# A minibinder for a YcgL domain-containing protein

The target is a YcgL domain-containing protein from Gammaproteobacteria.

Target sequence: MKCTVFKSTRRDYTYLYLRDDLELEDIPEELRQLLGDTAEIMTLELSADRPLAQENVESVIANLETEGYHLQLPPKDDPSGWLDLPSAKETK

Starting binder sequence: SNLTAYDAYIILQRMITYYDTIPLEKMEELLEEILKSIMRMAKEGKISKKKFRKLMRLYKEAVRLYEEKKAQ

The two are predicted to dock like this:
Amino acid sequence: MKCTVFKSTRRDYTYLYLRDDLELEDIPEELRQLLGDTAEIMTLELSADRPLAQENVESVIANLETEGYHLQLPPKDDPSGWLDLPSAKETK
Amino acid sequence: SNLTAYDAYIILQRMITYYDTIPLEKMEELLEEILKSIMRMAKEGKISKKKFRKLMRLYKEAVRLYEEKKAQ
């Protein structure tokens, strides 16, 4: 499954995966407004046997097939610890 | 230049897992942006020492894959 990953400039920790045959104008207007300007990060060819960090690759592929896009929202829980609040604060 | 530590983590993990599908020019651009962002966060005290080491480990692995792909 070929897609392009965009980062929202308006919302931290938010990414859009867009199916290769679509353009940003093809996603719902409400979603475009939520994301604001976006920055293209990379193109991926997803496969179910290669996992994604912080996302379920099978769910991403399914959404790309059915909707043409997948929205990766900030995780509610962060077991990896990457979403520290602003100041993980100095290591000593 | 405005990448968070989470952005760097996500992008590096994507590169390491899917590097065979990513153009070399794009990998180079991302690696430059990621390193700048990691160093900026460290200079500004916005990243813990533990996260800095983890990001640098992932960065070095992504660079190794980039160099391997570049050399064919």

All structures and binding changes here are computed predictions, not measurements.

Candidate 1. The binder receives isoleucine in place of Arg14 and arginine in place of Lys51. Arg14, on helix 1, hydrogen-bonds to the target's Tyr17 and Ala53 backbone and lies against Met42, Leu44 and Leu52. Lys51, on helix 3, contacts the target's Gly81, Trp82 and Asp84. The pair is predicted to strengthen binding, and becomes the running best. Ile14 touches only Met42, while Arg51 keeps the Trp82 contact and a salt bridge to Asp84. Removing a charge from greasy surroundings may outweigh the lost hydrogen bonds, though either mutation could be responsible.

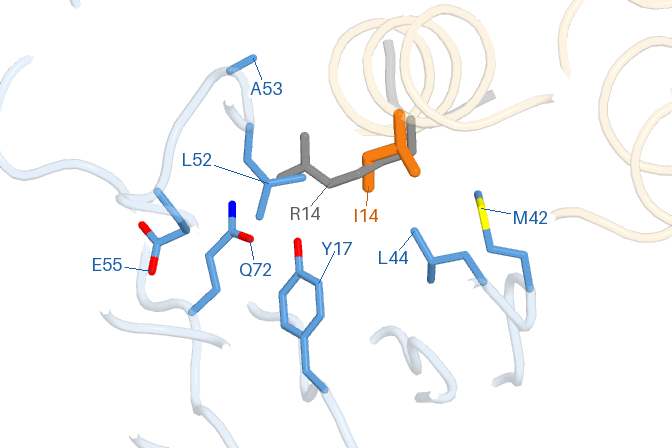
Isoleucine in place of Arg14 near the target's Tyr17, Met42, Leu44 and Leu52, with the old side chain gray, the new one orange and target residues blue. In every panel, a dashed line is a polar contact in that particular model; the text counts only contacts that most of the models share.

Candidate 2. Helix 3 takes glutamate in place of Arg51 and leucine in place of Lys54. Both old residues rest on the target's Trp82, and Arg51 pairs with Asp84. The change is predicted to be neutral, so the running best stands. Both new residues reach the target's Leu83, and Leu54 retains Trp82. The lost salt bridge may be dispensable, or offset by the added packing.

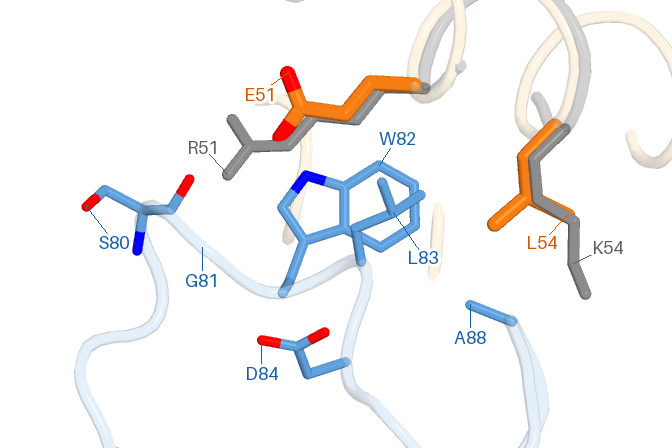
Glutamate in place of Arg51 and leucine in place of Lys54, near the target's Trp82, Leu83 and Asp84.

Candidate 3. Here the binder has isoleucine in place of Tyr9, which touches the target's Trp82, and threonine in place of Leu30, which sits on helix 2 against the target's Ile41 and Met42. This is predicted to weaken binding and is dropped. Ile9 still meets Trp82, but Thr30 trades hydrophobic packing for a hydrogen bond to the Ile41 backbone, possibly a poor exchange.

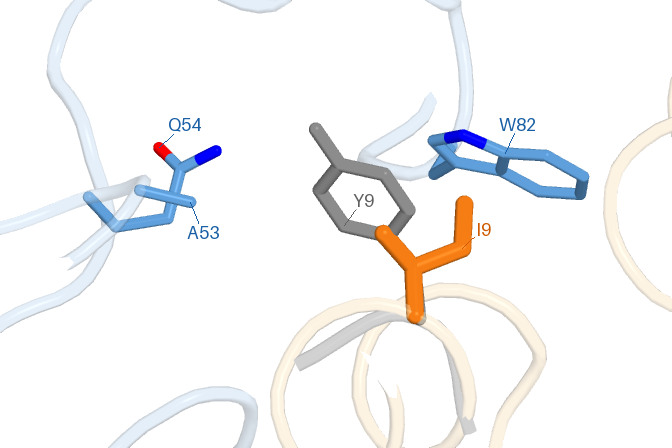
Isoleucine in place of Tyr9, with the target's Ala53, Gln54 and Trp82.

Candidate 4. The mutations are valine in place of Ile10, which contacts the target's Tyr15 and Gln54, and phenylalanine in place of Leu30, the partner of Ile41 and Met42. They are predicted to diminish binding sharply and are discarded. Val10 loses Gln54 and Phe30 loses Met42. Both remain hydrophobic, which suggests that shape matters at one or both sites.

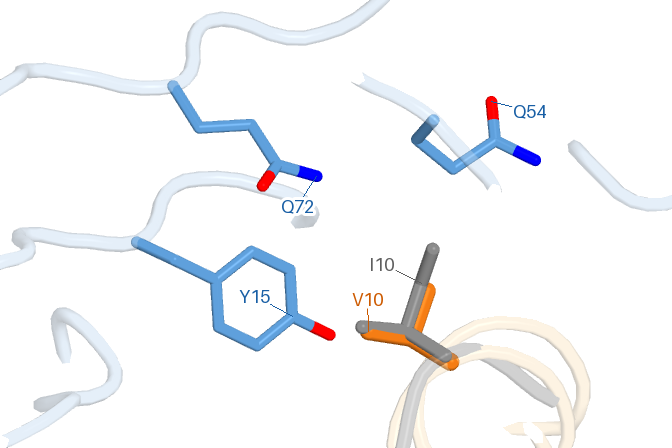
Valine in place of Ile10, with the target's Tyr15, Gln54 and Gln72.

Candidate 5. The binder gets tryptophan in place of Tyr18 and arginine in place of Lys26. Tyr18, on helix 1, lies along the target's Leu44, Glu45, Leu46, Arg50 and Leu52, hydrogen-bonding to the Ser47 and Arg50 backbone. Lys26, on helix 2, touches the target's Met42. The combination is predicted to boost binding and becomes the running best. Trp18 extends to Val57 and bonds instead to the Pro51 backbone, while Arg26 adds hydrogen bonds to the backbone of Glu40 and Ile41. A larger ring filling a hydrophobic site, or arginine gripping a strand, could each explain the gain.

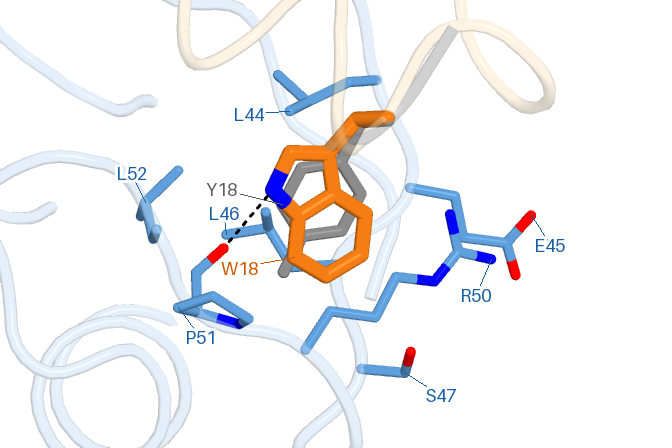
Tryptophan in place of Tyr18, among the target's Leu44, Leu46, Arg50, Pro51 and Leu52.

Candidate 6. This binder carries tyrosine in place of Trp18, which spans the target's Leu44 to Val57 site, and serine in place of Pro23, a loop residue that grazes the target's Thr43. The result is predicted to be neutral and is not kept. Tyr18 gives up Val57 but regains its earlier backbone bonds, and Ser23 makes no lasting contact. Either ring seems to serve, hinting that Arg26 contributed to the previous gain.

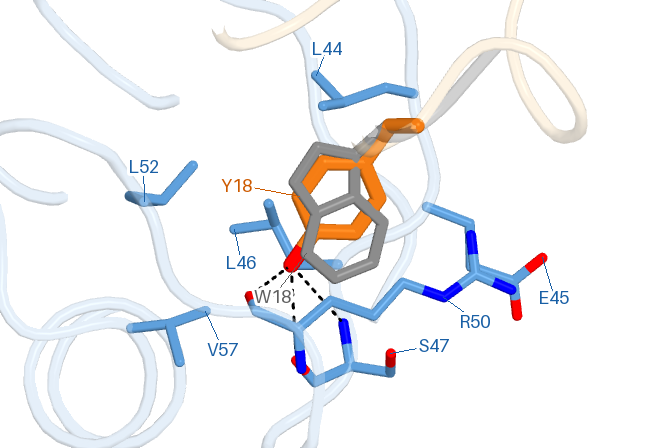
Tyrosine in place of Trp18, with the target's Leu44, Ser47, Arg50, Leu52 and Val57.

Candidate 7. On helix 3 come arginine in place of Lys50, which has no steady partner, and glutamine in place of Lys54, which leans on the target's Trp82. Binding is predicted to be essentially unchanged, and the running best stays. The binder's Arg50 also finds no partner, and Gln54 still reaches Trp82, so that contact apparently needs no positive charge.

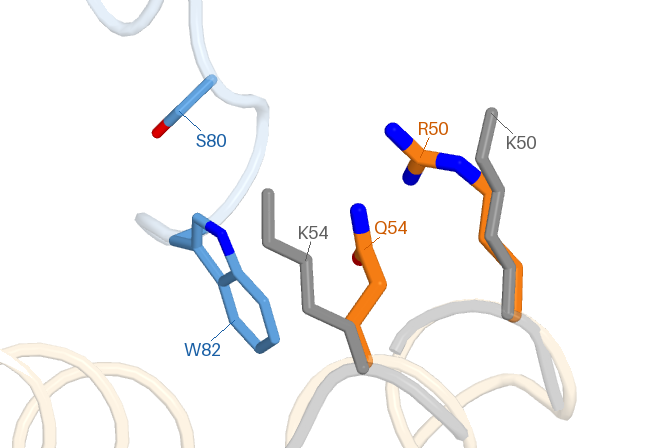
Glutamine in place of Lys54 and arginine in place of Lys50, near the target's Ser80 and Trp82.

Candidate 8. Tyrosine in place of Trp18, the ring against the target's Leu44, Leu52 and Val57, is now paired with arginine in place of the unengaged Lys50. This too is predicted to be neutral and is set aside. Tyr18 lacks the Leu52 and Val57 contacts, while the binder's Arg50 hydrogen-bonds to the target's Ser80 backbone. That bond did not appear in candidate 7, so it is probably incidental.

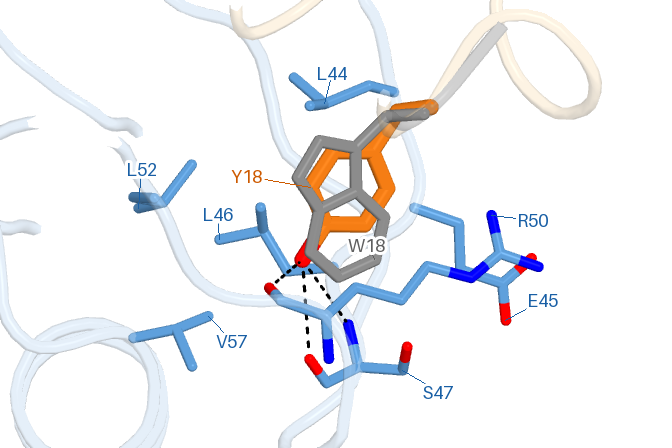
Tyrosine in place of Trp18, beside the target's Leu44, Leu46, Leu52 and Val57.

Candidate 9. Helix 1 takes methionine in place of Ile14, which touches the target's Met42 and Leu52, and tyrosine in place of Trp18, which shares Leu52. The pair is predicted to be strongly deleterious and is rejected. Met14 reaches the target's Val5, Tyr17, Met42 and Leu44, but neither new residue holds Leu52, and the binder's Thr17 and Thr21 lose backbone hydrogen bonds. Since Tyr18 was tolerated before, methionine is the likelier cause, perhaps because its length shifts the helix.

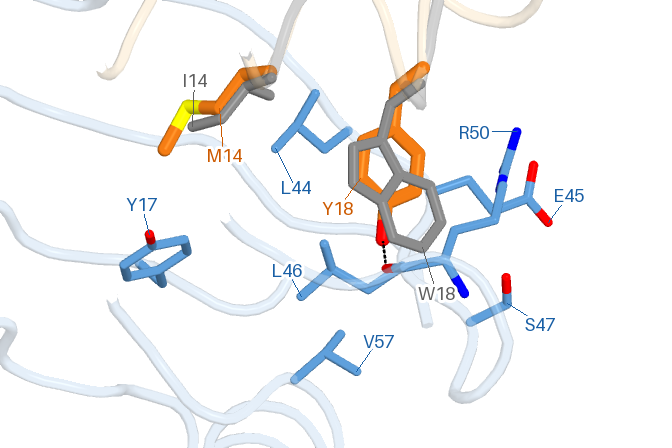
Methionine in place of Ile14 and tyrosine in place of Trp18, with the target's Tyr17, Leu44, Arg50 and Val57.

Candidate 10. The binder has glutamate in place of Ile14 and alanine in place of Leu30. Both old residues touch the target's Met42, with Ile14 also on Leu52 and Leu30 on Ile41. These mutations are predicted to weaken binding and are not retained. Glu14 keeps its neighbors and bonds to the Ala53 backbone, while Ala30 scarcely reaches Ile41. A charge in a hydrophobic patch and the loss of leucine's bulk are both plausible costs.

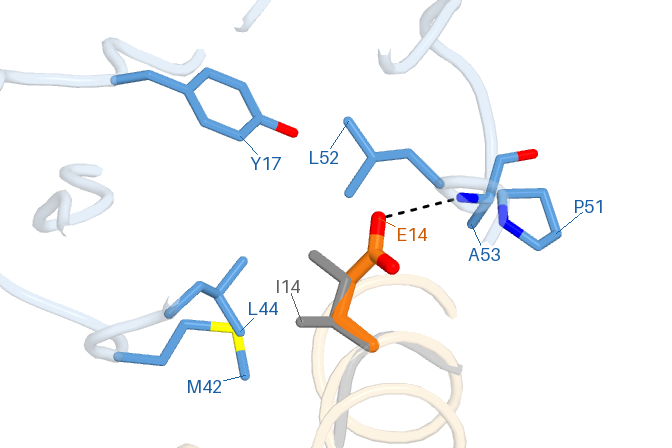
Glutamate in place of Ile14, with the target's Met42, Leu44, Leu52 and Ala53.

Candidate 11. Next come valine in place of Asp7 and histidine in place of Tyr9. The binder's Asp7 forms a salt bridge with the target's Lys7 and a hydrogen bond with Tyr15, and Tyr9 rests on Trp82. Predicted binding weakens drastically, and the candidate is dropped. No reliable bound arrangement emerges, so new contacts cannot be read. Valine can make neither of aspartate's polar interactions, a likely source of trouble.

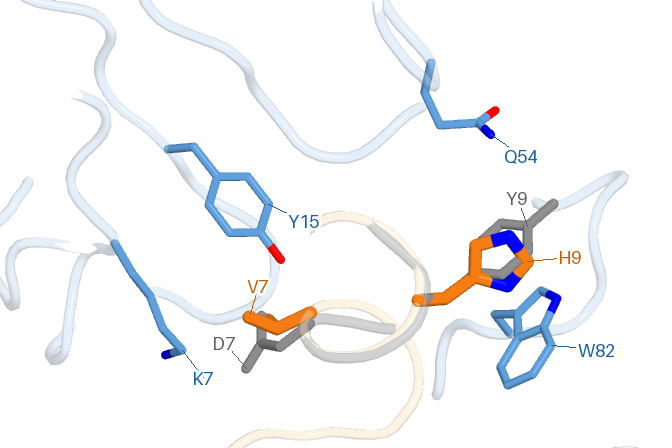
Valine in place of Asp7 and histidine in place of Tyr9, laid onto the earlier pose beside the target's Lys7, Tyr15 and Trp82.

Candidate 12. Valine in place of Asp7, the partner of the target's Lys7 and Tyr15, now accompanies glutamate in place of Arg51, which contacts the target's Gly81 and Trp82. This is predicted to be severely deleterious and is discarded. Again the binder's placement is uncertain. Glu51 was tolerated in candidate 2, albeit in a different background, so suspicion falls on the loss of Asp7.

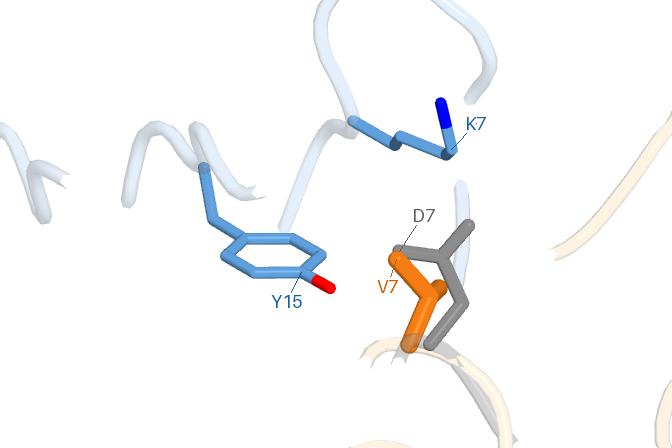
Valine in place of Asp7, laid onto the earlier pose with the target's Lys7 and Tyr15.

Candidate 13. Helix 1 receives tyrosine in place of Ile10, which touches the target's Gln54, and proline in place of Asp20, which forms a salt bridge with the target's Arg50. The pair is predicted to diminish binding, leaving the running best in place. Tyr10 gains contacts, including hydrogen bonds to the target's Tyr17 and Gln72. Pro20, however, loses the salt bridge and may distort the helix, which could outweigh those gains.

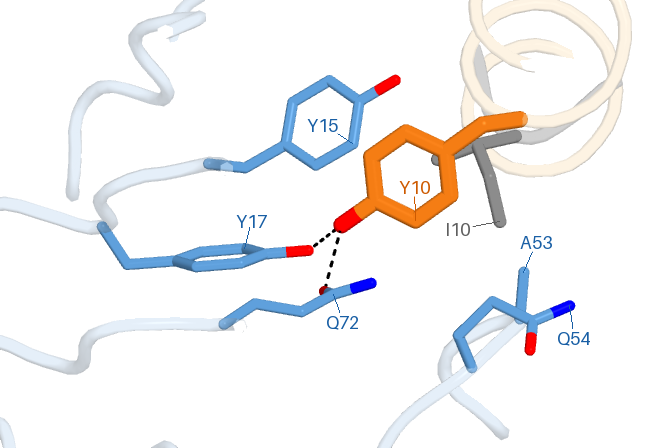
Tyrosine in place of Ile10, among the target's Tyr15, Tyr17, Gln54 and Gln72.

Candidate 14. The mutations are tryptophan in place of Ile11, which lies against the target's Ile41, and isoleucine in place of Lys54, which lies against Trp82. They are predicted to weaken binding greatly and are not kept. Ile54 retains Trp82 and Trp11 adds a hydrogen bond to the target's Tyr15, but the binder's Tyr6, Arg26 and Leu30 lose contacts. Position 54 has accepted other residues, so crowding by tryptophan seems the likelier explanation.

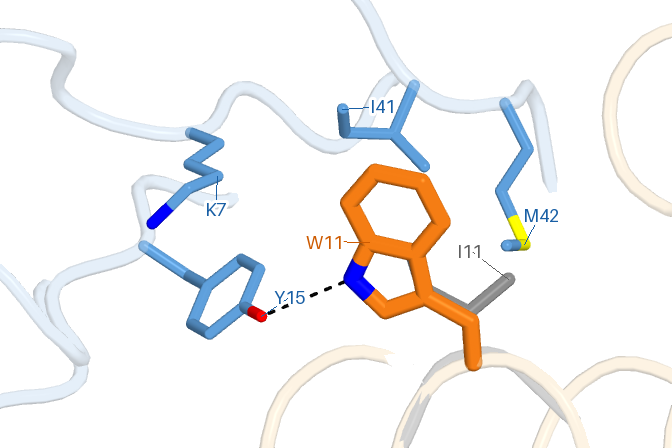
Tryptophan in place of Ile11, with the target's Lys7, Tyr15, Ile41 and Met42.

Candidate 15. The binder takes phenylalanine in place of Ala5 and histidine in place of Tyr9, both positions that touch the target's Trp82. The change is predicted to be deleterious and is set aside. The new rings still meet Trp82, but the binder's Lys54 and Leu55 no longer do. The bulkier Phe5 may be keeping helix 3 away, although His9 could also contribute.

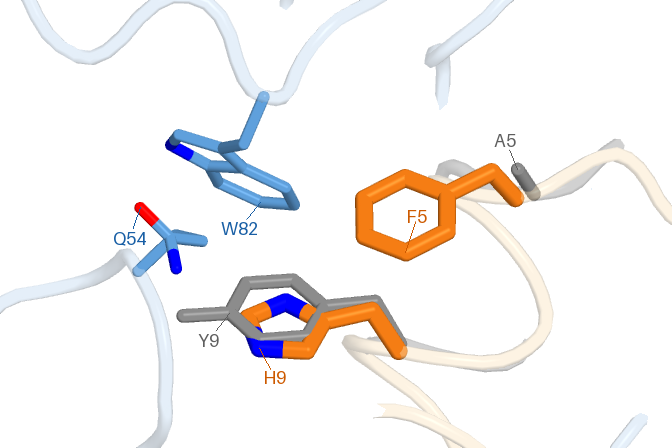
Phenylalanine in place of Ala5 and histidine in place of Tyr9, near the target's Gln54 and Trp82.

Candidate 16. This candidate has asparagine in place of Tyr6 and glutamate in place of Asp7. The binder's Tyr6 nestles among the target's Tyr13, Tyr15, Trp82 and Leu83, and Asp7 engages Lys7 and Tyr15. Binding is predicted to weaken severely, so neither mutation is kept. No dependable complex is obtained. Asparagine removes a ring from an aromatic cluster, and glutamate keeps the charge but lengthens its reach; either could undo the fit.

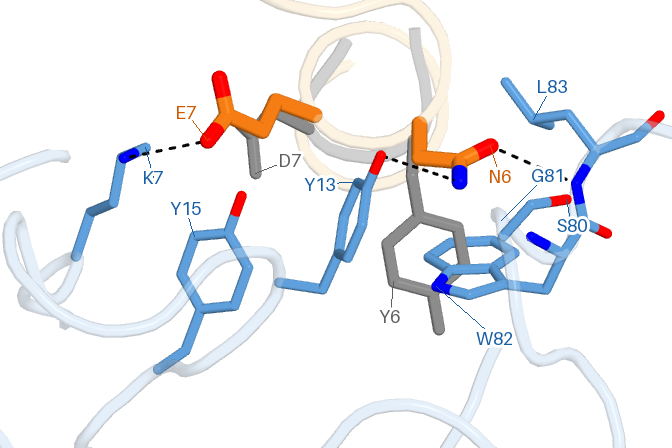
Asparagine in place of Tyr6 and glutamate in place of Asp7, with the target's Lys7, Tyr13, Tyr15, Trp82 and Leu83.

Candidate 17. The binder carries leucine in place of Thr21 and tyrosine in place of Arg51. Thr21 touches the target's Leu44 and hydrogen-bonds to the Glu45 backbone, while Arg51 contacts Gly81 and Trp82. The pair is predicted to diminish binding heavily and is rejected. Both new residues only brush the target, and the binder's Trp18 and Arg26 also lose contacts. Leucine lacks threonine's hydroxyl, and tyrosine's rigid ring may fit poorly beside Trp82.

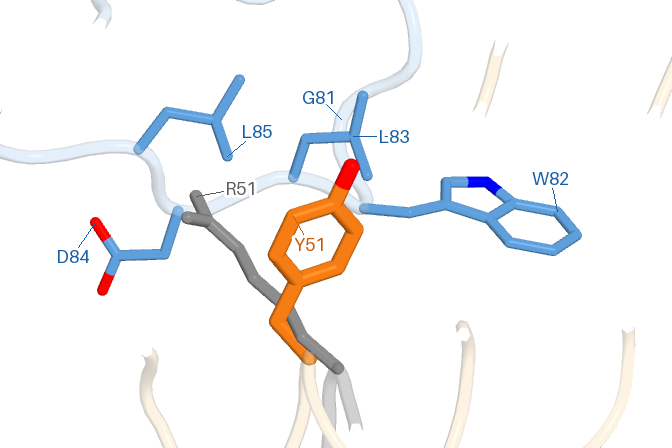
Tyrosine in place of Arg51, with the target's Gly81, Trp82, Leu83 and Asp84.

The best design overall is candidate 5, which adds Ile14, Trp18, Arg26 and Arg51 to the starting binder. It has a confidently modelled interface and is predicted to bind far more strongly than the start.

Final binder sequence: SNLTAYDAYIILQIMITWYDTIPLERMEELLEEILKSIMRMAKEGKISKKRFRKLMRLYKEAVRLYEEKKAQ

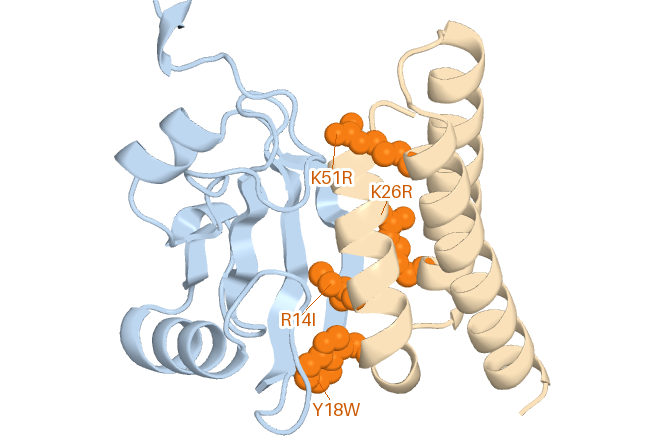
The final complex, with the target pale blue, the binder pale orange and the side chains that differ from the start as orange spheres.

Because mutations came in pairs, preferences at single positions are inferences. The predictions favor an interface carried by helix 1, with Asp7 facing the target's Lys7 and Tyr15 and Tyr6 in the neighboring aromatic cluster. They favor isoleucine at binder positions 10, 11 and 14, and tryptophan or tyrosine at 18 against the target's Leu44 and Leu46. Asp20 and Thr21 supply polar partners for the target's Arg50 and Glu45 backbone. On helix 2, Arg26 and Leu30 suit the target's strand from Glu40 to Met42. Around the target's Trp82, the predictions favor keeping Ala5 and Tyr9, while binder positions 50, 51 and 54 allow some variety.

The predictions argue against replacing Asp7 or Leu30, putting charge or methionine at 14, adding bulk at 5, 11 or 21, and placing proline in helix 1. They favor side chains that fit without displacing their neighbors over those that merely add contacts.